Interviewer: The target is the protein encoded by uncultured bacterium extrachromosomal DNA RGI00347, possibly just one domain of it.
Target sequence: MELSDVKDKQALSEQLERYSIIADQLADNIQDLGKLEIARDQIKDIETAKSMIYRASRTLSMVAEDLKED
Starting design, an antibody Fv, heavy chain then light chain: VH: EVQLQQSGPGLVKPSQTLSLTCAISGDSIESPEVYWNWIRQSPSRGLEWLGRTSYRSSRKNDYAVSVKSRITINPDTSKNQFSLQLNSVTPEDTAVYYCARMGGDDFDDDDDHDRPVWGQGTMVTVSS VL: QAVVTQPASVSGSPGQSITISCTGTSSPVSRVLYASWYQQHPGKAPKLIIYENDKKASGISYRFSGSKSGNTASLTISGLQAEDEANYYCSSDVRKRSFGGGTKVTVL

Here is the predicted structure of the unmutated complex.
């Protein structure tokens, strides 16, 4: 992604939505790692990190929604 | 604790305007982190999102395509309320109407600020 | 039509576990993001069970759990009881228009 390609609110909205999707996928992957038997002693910290990333994903989606024009 | 209290008439004649109000306590209509929604439910359509208003980055309204030509949602900052107006109603608009607060993302884990909160519901019948 | 898809019905016997799926698409406007689940008994308002994909609302039984992977959210009810017989709706929390069509749960 080139910053010069982000020329208006619609383009910014679209890019933030892409990052929201990437963050959501990252949180899914972290959740899956937390299910491994070898991760059992670390599960609380892994779950905390997963939750923070899901929340960041949601915030990016909300900003993307706010940028869209009628 | 956030609570939403609905008010408005339960009977509306066809071709007239349905008008409902949602009073907010425990939060401000101008909260920069939330959306204020109207949702309705009928046996034939299930839960149907109608629209929302917000003050996040700027005051903004969004409406469902199915009702966009007939709906208005207005915030009232002096009363800490928001309203629904639906024009030209028909019997197909008969439903239970809900207001709902959604959003709120402050990363404070000891707080339920970011969970959905719904009003009690208002049954509206459109009939002669 | 609903942006996200739920099965019309799911049934189970008392004591069993059941799972209800809620599936969106990879399209940004149709994606399941930050799922919430609601339980609704006949004649009652929807009651929030799960928010943020997997967080239980206050006062909700330990028998309810939520999860999400990709574009599919799931609600699992373990130890199925007669009182669990209801309609269950999913939604994407802050998305415009995003209630599923609902799933009727029947306890056999």
């Amino acid at each position: 992604m080139e910053l010069s390609d982000v020329k208006d609110k619609q383009a910014l909205s679209e890019q933030l939505e892409r990052y929201s999707i990437i963050a959501d996928q990252l949180a899914d992957n972290i959740q899956d790692l937390g299910k491994l038997e070898i991760a059992r002693d670390q599960i609380k910290d892994i779950e905390t990190a997963k939750s923070m990333i899901y929340r960041a994903s949601r915030t990016l989606s909300m900003v993307a929604e706010d940028l869209k024009e009628d | 604790e956030v609570q939403l209290q609905q008010s408005g008439p339960g009977l509306v004649k066809p071709s007239q305007t349905l008008s409902l109000t949602c009073a907010i306590s425990g939060d401000s209509i101008e909260s920069p982190e939330v959306y204020w929604n109207w949702i309705r439910q009928s046996p034939s359509r299930g839960l149907e999102w109608l629209g929302r208003t917000s003050y996040r980055s700027s005051r903004k309204n969004d409406y469902a395509v199915s009702v966009k030509s007939r709906i208005t949602i207005n915030p009232d900052t002096s009363k800490n309320q928001f309203s629904l107006q639906l024009n030209s109603v028909t019997p197909e608009d008969t439903a239970v109407y809900y207001c709902a607060r959604m959003g709120g993302d402050d990363f404070d884990d000891d707080d339920d600020h970011d969970r959905p909160v719904w009003g009690q519901g208002t049954m509206v019948t459109v009939s002669s | 039509q609903a942006v996200v898809t739920q099965p019309a019905s799911v049934s189970g016997s008392p004591g069993q576990s059941i799972t209800i799926s809620c599936t969106g698409t990879s399209s940004p406007v149709s994606r399941v993001l930050y799922a919430s689940w609601y339980q609704q008994h006949p004649g009652k308002a929807p009651k929030l069970i799960i928010y943020e994909n997997d967080k239980k609302a206050s006062g909700i039984s330990y028998r309810f759990s939520g999860s999400k992977s990709g574009n599919t959210a799931s609600l699992t009810i373990s130890g199925l009881q007669a009182e669990d017989e209801a309609n269950y709706y999913c939604s994407s929390d802050v998305r415009k228009r995003s209630f599923g069509g609902g799933t009727k749960v029947t306890v056999l």

Designer: Every structure and binding effect discussed here is computed; plausible as they are, none has been measured. Residues are numbered straight along each chain.

Interviewer: First, heavy-chain G104→Y, in CDR-H3. The glycine's backbone hydrogen-bonds to target R58. Does the swap leave the binder binding the target better or worse than the best design so far?

Designer: Neither; predicted binding looks about equal, so the starting design stays. Y104 rests against target M62, and neighboring heavy-chain D105 forms a salt bridge with R58. But light-chain D93 loses its own salt bridge to R58, and heavy-chain Y35 leaves M62. Gains and losses probably offset each other.

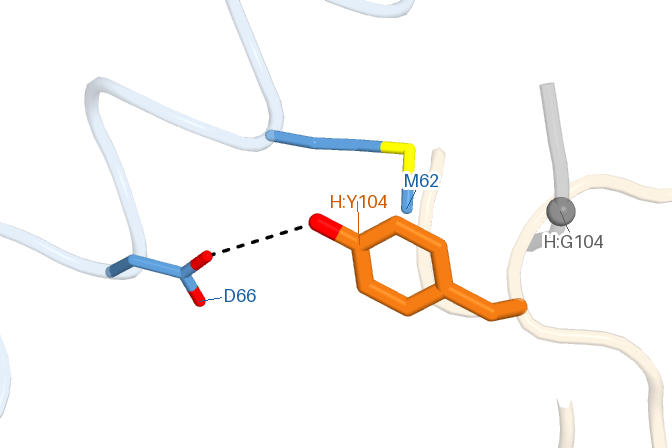
Close-up of heavy-chain G104→Y with target M62 and D66; the old side chain is gray, the new one orange and the target's residues blue. The close-ups each come from a single predicted structure, whose polar contacts are dashed; some don't hold up in repeat predictions, and the text doesn't count them.

Interviewer: Next, light-chain K55→R, in CDR-L2. The lysine hydrogen-bonds to target S51 but sits near target R55, another positive charge. Does the binder bind the target better with this swap?

Designer: No, about the same, by prediction. The best design so far is unchanged. R55 on the light chain loses the bond to S51 and still faces the target's own R55. Since arginine and lysine carry the same charge, the unfavorable pairing likely remains much as it was.

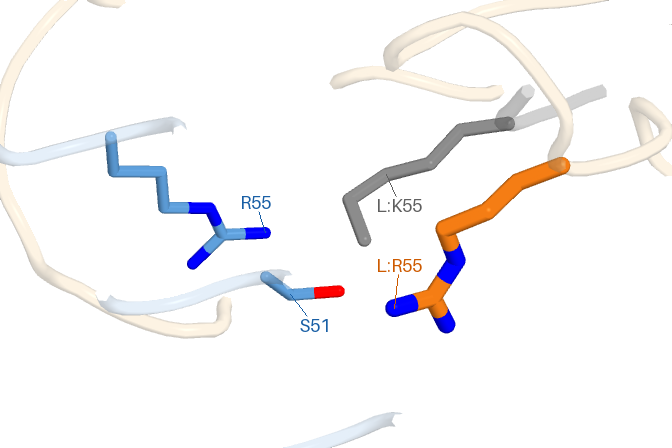
Close-up of light-chain K55→R with target S51 and R55.

Interviewer: Now heavy-chain D108→E, in CDR-H3. The aspartate only grazes target R55. How would this swap change the interaction with the target?

Designer: It likely wouldn't change it; the prediction is flat, and the best design so far stands. E108 has no lasting contact with the target. Two links to R58 also disappear, from heavy-chain G104 and light-chain D93, and the contacts don't explain why that costs nothing.

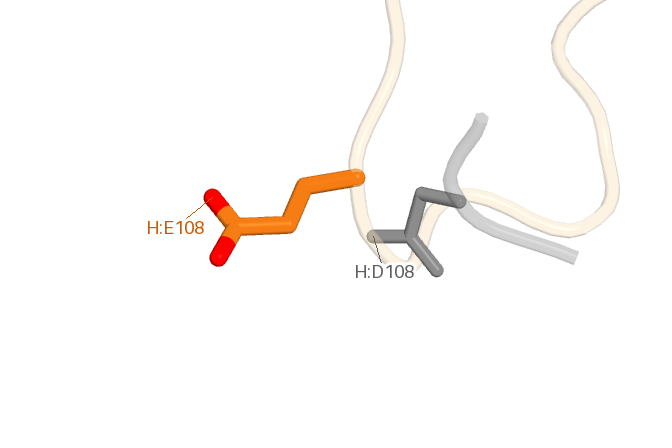
Close-up of heavy-chain D108→E, with the old binder laid onto the new pose; no target residue is close enough to be drawn.

Interviewer: Two swaps together in CDR-L2: light-chain N53→D and D54→Y. N53 lightly touches target Y54. D54 forms a salt bridge with target K50, though target E47 is uncomfortably near. I'm curious whether this design leaves the target bound more firmly than the best design so far does.

Designer: No, less firmly, according to the prediction, so neither swap is carried forward. The model can't place the new side chains reliably, which leaves no new contacts to read. Tyrosine has no charge to offer K50, a likely part of the loss, but the two swaps can't be separated.

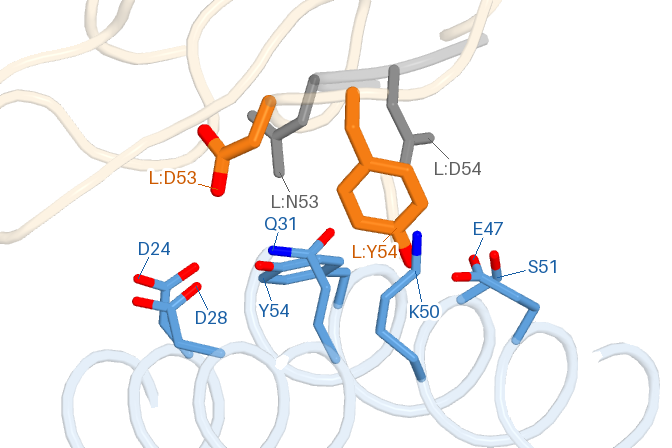
Close-up of light-chain N53→D and D54→Y, with the variant laid onto the earlier design's pose, near target D24, D28, Q31, E47, K50, S51 and Y54.

Interviewer: Heavy-chain R56→K, in CDR-H2, comes with G104→Y again. R56 forms a salt bridge with target D66, and G104 has its backbone bond to R58. Estimate whether the pair improves, impairs or maintains binding.

Designer: Likely maintains it, on the computed ranking; the best design so far stays put. K56 only comes near D66, while Y104 again settles against M62. Light-chain R95 also reaches M62, and D93 loses its salt bridge to R58. The new nonpolar contact may make up for the weakened charge pairs.

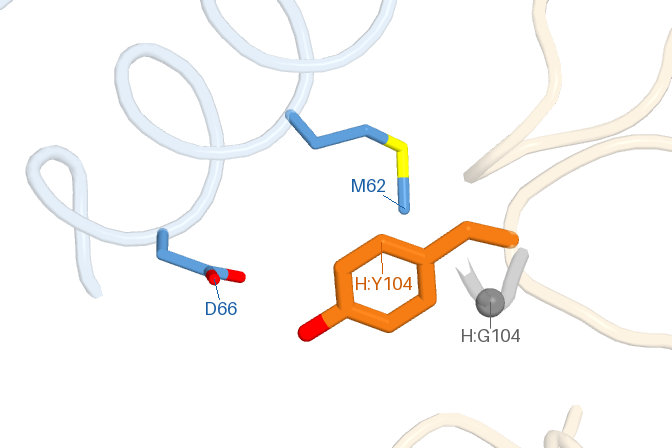
Close-up of heavy-chain G104→Y, from the design that also carries R56→K, with target M62 and D66.

Interviewer: Light-chain L33→G, in CDR-L1, removes a whole side chain. The leucine lies against target D24. Give me a call: keep, cut, or indifferent?

Designer: Indifferent; predicted binding is flat, and L33 remains. G33 merely skims D24. Nearby, Y34 gains a hydrogen bond to the backbone of target Y54, while K55 loses its bond to S51. A nonpolar leucine gains little from a charged aspartate, which may be why so little is lost.

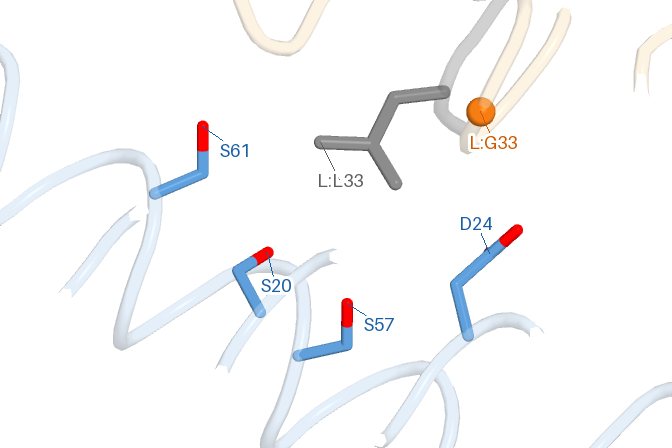
Close-up of light-chain L33→G with target S20, D24, S57 and S61.

Interviewer: Heavy-chain S57→D, in CDR-H2, joins light-chain D54→K, in CDR-L2. S57 has no lasting contact, and D54 holds the salt bridge to K50, with E47 close by. Does the binder bind the target better or worse than the best design so far?

Designer: Worse, by prediction, and both swaps are dropped. The new side chains have no dependable placement. K54 would bring a positive charge toward positive K50, a probable source of trouble, though S57→D may contribute too.

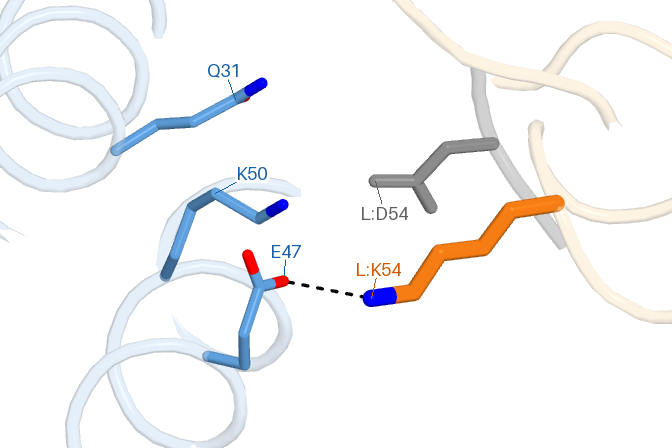
Close-up of light-chain D54→K, from the design that also carries heavy-chain S57→D, with target Q31, E47 and K50.

Interviewer: Heavy-chain R56→N and G104→S come together. They put at stake the salt bridge to D66 and the backbone bond to R58. Does the binder bind better with them?

Designer: No, about the same, the model expects. The best design so far holds its place. N56 makes no stable contact, and S104 just brushes R58. Neither starting contact seems essential, at least in this setting.

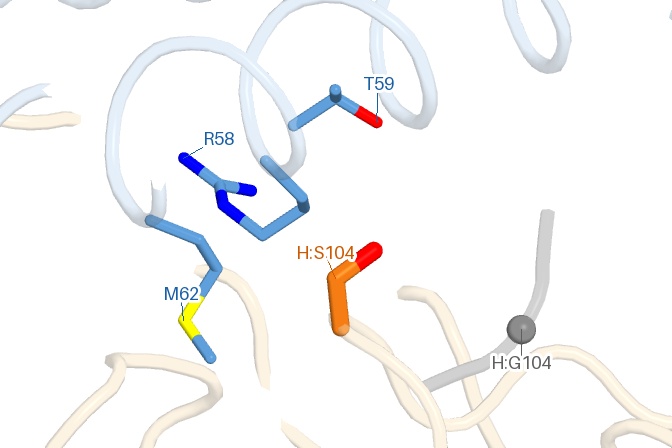
Close-up of heavy-chain G104→S, from the design that also carries R56→N, with the old binder laid onto the new pose and target R58, T59 and M62 drawn.

Interviewer: On the light chain, K55→L in CDR-L2 and R95→M in CDR-L3. K55 bonds to S51 and sits near R55; R95 lightly touches target E17, S61 and E65. How would these swaps change the interaction?

Designer: They would weaken it, on the prediction, and they aren't adopted. The model gives no trustworthy position for either new side chain. Two positive charges vanish, and R95 lies near acidic residues, so losing its charge may hurt. The design doesn't show which swap matters more.

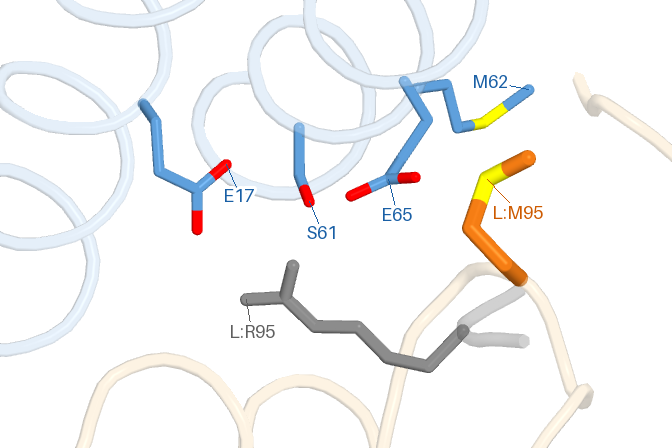
Close-up of light-chain R95→M, from the design that also carries K55→L, with target E17, S61, M62 and E65.

Interviewer: Light-chain D93→L, in CDR-L3, gives up an obvious charge pair: the aspartate rests against target R58 and forms a salt bridge with it. Does the swap leave the target bound more firmly?

Designer: Yes, more firmly, by prediction, and L93 joins the best design so far. L93 still lies against R58, and its backbone hydrogen-bonds there. Elsewhere, heavy-chain R59 gains a salt bridge with D66 and contact with M62. Those gains may outweigh the lost charge pair, but the contacts don't settle it.

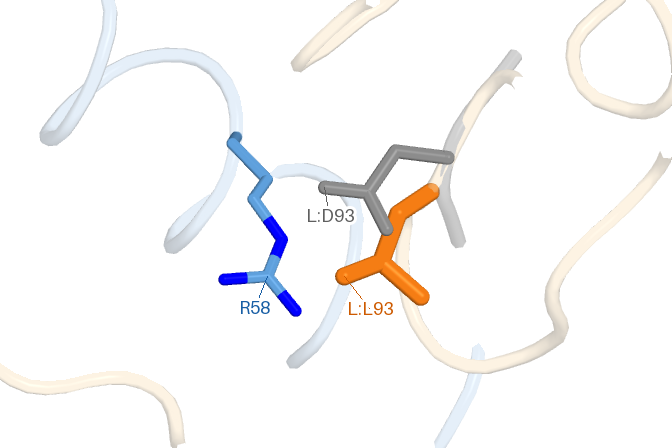
Close-up of light-chain D93→L with target R58.

Interviewer: Heavy-chain D106→P, in CDR-H3, arrives with light-chain Y34→L, in CDR-L1. D106 has no stable contact; Y34 lies against R55 and R58. Estimate whether they improve, impair or maintain binding.

Designer: Likely improve, in the computed ranking, so both are carried forward. P106 rests against R55 and hydrogen-bonds to it through its backbone. L34 covers Y54, R55 and R58. The added nonpolar contact probably helps, but credit can't be divided between the swaps.

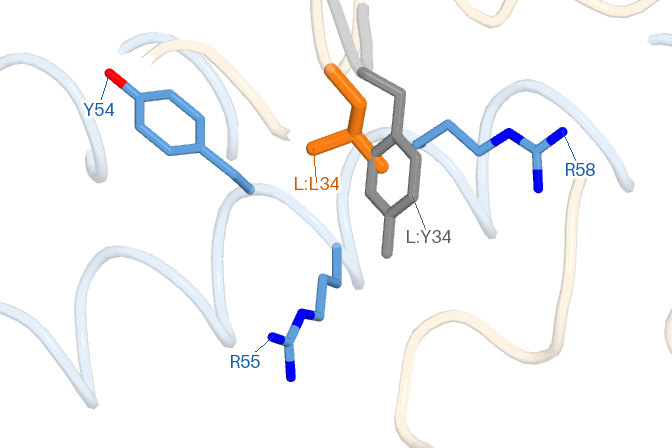
Close-up of light-chain Y34→L, from the design that also carries heavy-chain D106→P, with target Y54, R55 and R58.

Interviewer: Now heavy-chain P106→Y with light-chain S26→I, in CDR-L1. P106 has those contacts with R55, while S26 touches nothing steadily. Keep, cut, or indifferent?

Designer: Cut; binding is predicted to worsen, and P106 and S26 stay. The whole binder settles differently. Y106 moves to R58, S61 and M62, while I26 still finds no partner. Light-chain E52 loses its salt bridge with R55, a plausible part of the cost, though either swap could be responsible.

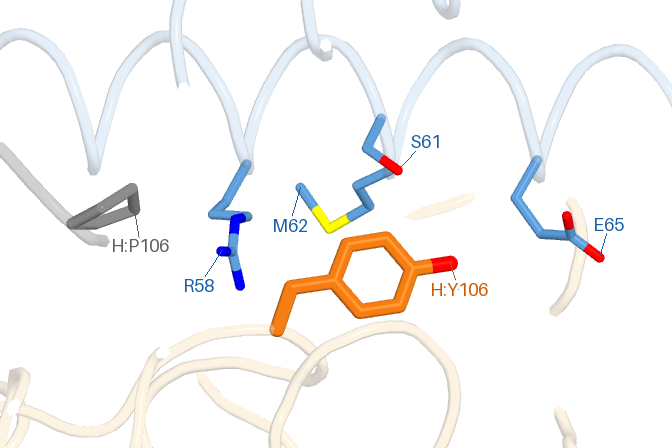
Close-up of heavy-chain P106→Y, from the design that also carries light-chain S26→I, with the old binder laid onto the new pose and target R58, S61, M62 and E65 drawn.

Interviewer: Light-chain N53→F, in CDR-L2, and V94→T, in CDR-L3. N53 barely meets Y54, and V94 has no lasting contact. Is the binder better or worse than the best design so far?

Designer: Better, the model predicts, and both swaps are carried forward. F53 now lies against Y54, a likely favorable meeting of two aromatic rings. T94 remains without a steady contact. Light-chain R31 also gains a hydrogen bond to the backbone of S20. F53 has the clearer contact, but its share isn't isolated.

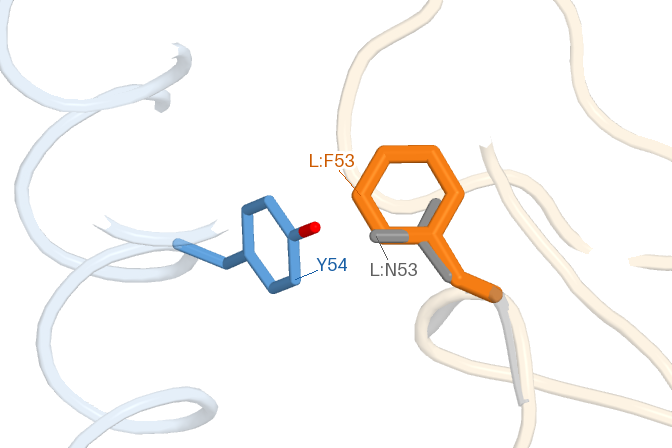
Close-up of light-chain N53→F, from the design that also carries V94→T, with target Y54.

Interviewer: Light-chain R31→N, in CDR-L1, and E52→Y, in CDR-L2. R31 has a salt bridge with E17, hydrogen bonds to S20 and S57, and contact with I21. E52 pairs with R55. Does the binder bind better with these swaps?

Designer: No, far worse, by prediction. R31 and E52 stay. The new side chains can't be placed with confidence. Both replacements are neutral, so two charge pairs are probably lost at once; the design doesn't reveal how much each matters.

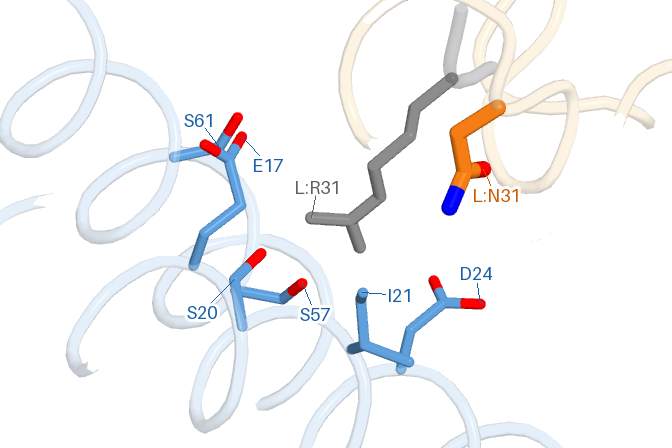
Close-up of light-chain R31→N, from the design that also carries E52→Y, with target E17, S20, I21, D24, S57 and S61.

Interviewer: Light-chain L93→F, in CDR-L3, by itself. L93's backbone hydrogen-bonds to R58. How would the swap change the interaction?

Designer: It likely wouldn't change it; the prediction is level, and L93 remains. F93 keeps the backbone bond and rests its ring against R58. Both side chains are nonpolar, which may be why either is accepted.

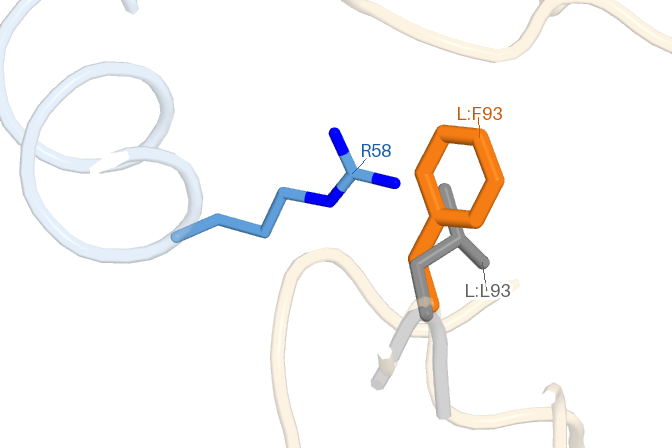
Close-up of light-chain L93→F with target R58.

Interviewer: Heavy-chain R59→T, in CDR-H2, with light-chain R31→Y. R59 has the salt bridge to D66, and R31 has its contacts with E17, S20, I21 and S57. Is the target bound more firmly?

Designer: No, much less firmly, the model predicts, and both arginines stay. T59 makes no stable contact. Y31 touches I21 and D24 but can't replace the arginine's charge near E17. Two salt bridges disappear together, a likely reason for the large drop.

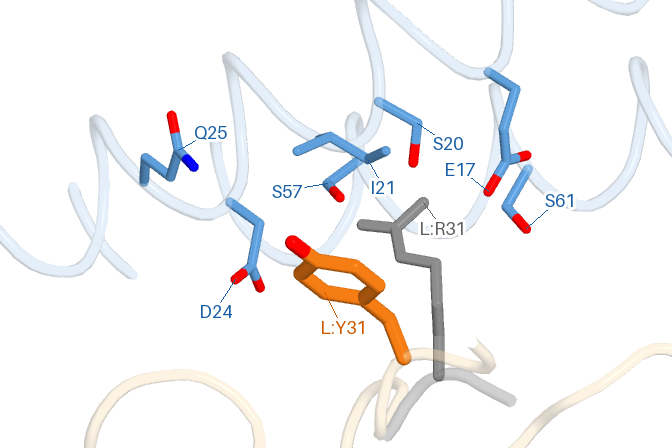
Close-up of light-chain R31→Y, from the design that also carries heavy-chain R59→T, with target E17, S20, I21, D24, Q25, S57 and S61.

Interviewer: So which design finishes as the best?

Designer: The one combining heavy-chain D106→P with light-chain Y34→L, N53→F, D93→L and V94→T. It is predicted to bind far better than the start, with moderate confidence in its interface.
Final design: VH: EVQLQQSGPGLVKPSQTLSLTCAISGDSIESPEVYWNWIRQSPSRGLEWLGRTSYRSSRKNDYAVSVKSRITINPDTSKNQFSLQLNSVTPEDTAVYYCARMGGDPFDDDDDHDRPVWGQGTMVTVSS VL: QAVVTQPASVSGSPGQSITISCTGTSSPVSRVLLASWYQQHPGKAPKLIIYEFDKKASGISYRFSGSKSGNTASLTISGLQAEDEANYYCSSLTRKRSFGGGTKVTVL

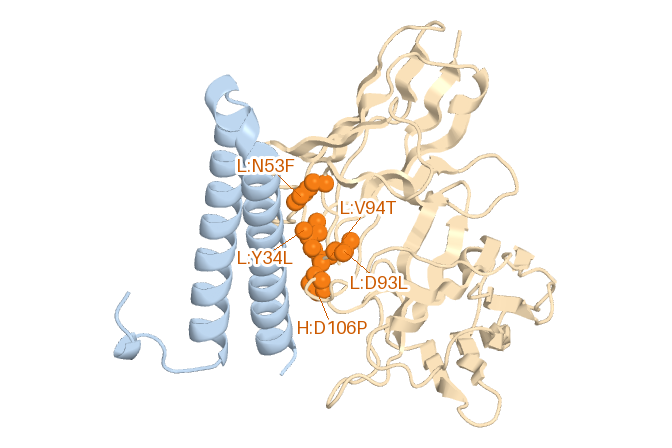
The whole final complex, with the target pale blue, the binder pale orange and the side chains that differ from the start shown as orange spheres.

Interviewer: What does this target want from a binder?

Designer: The predictions favor charges matched to its charged helices, with nonpolar side chains between them. Light-chain position 31 wants arginine, for E17 and the polar residues around it: both designs without it fall far behind, though each carries a second swap. Position 54 favors aspartate, opposite K50; both replacements do worse, again in company. R95 reaches D66 and E69 in the final model and looks worth keeping, but its only test is paired with K55→L. E52 facing R55 and heavy-chain R59 facing D66 look useful too, though neither is tested alone.

Around R55 and R58, light-chain position 93 favors leucine or phenylalanine over aspartate. L34 and heavy-chain P106 suit the same patch, and F53 suits Y54, but each arrived with a partner. Heavy-chain positions 56 and 104 tolerated the changes tried in the starting design, as did D108→E, so they seem less decisive.

What to avoid is neutralizing arginine 31 or removing the negative charge at light-chain 54. Tyrosine at heavy-chain 106 also looks risky, with the doubt that S26→I came along. And an attractive salt bridge isn't always worth protecting: replacing D93 was predicted to help.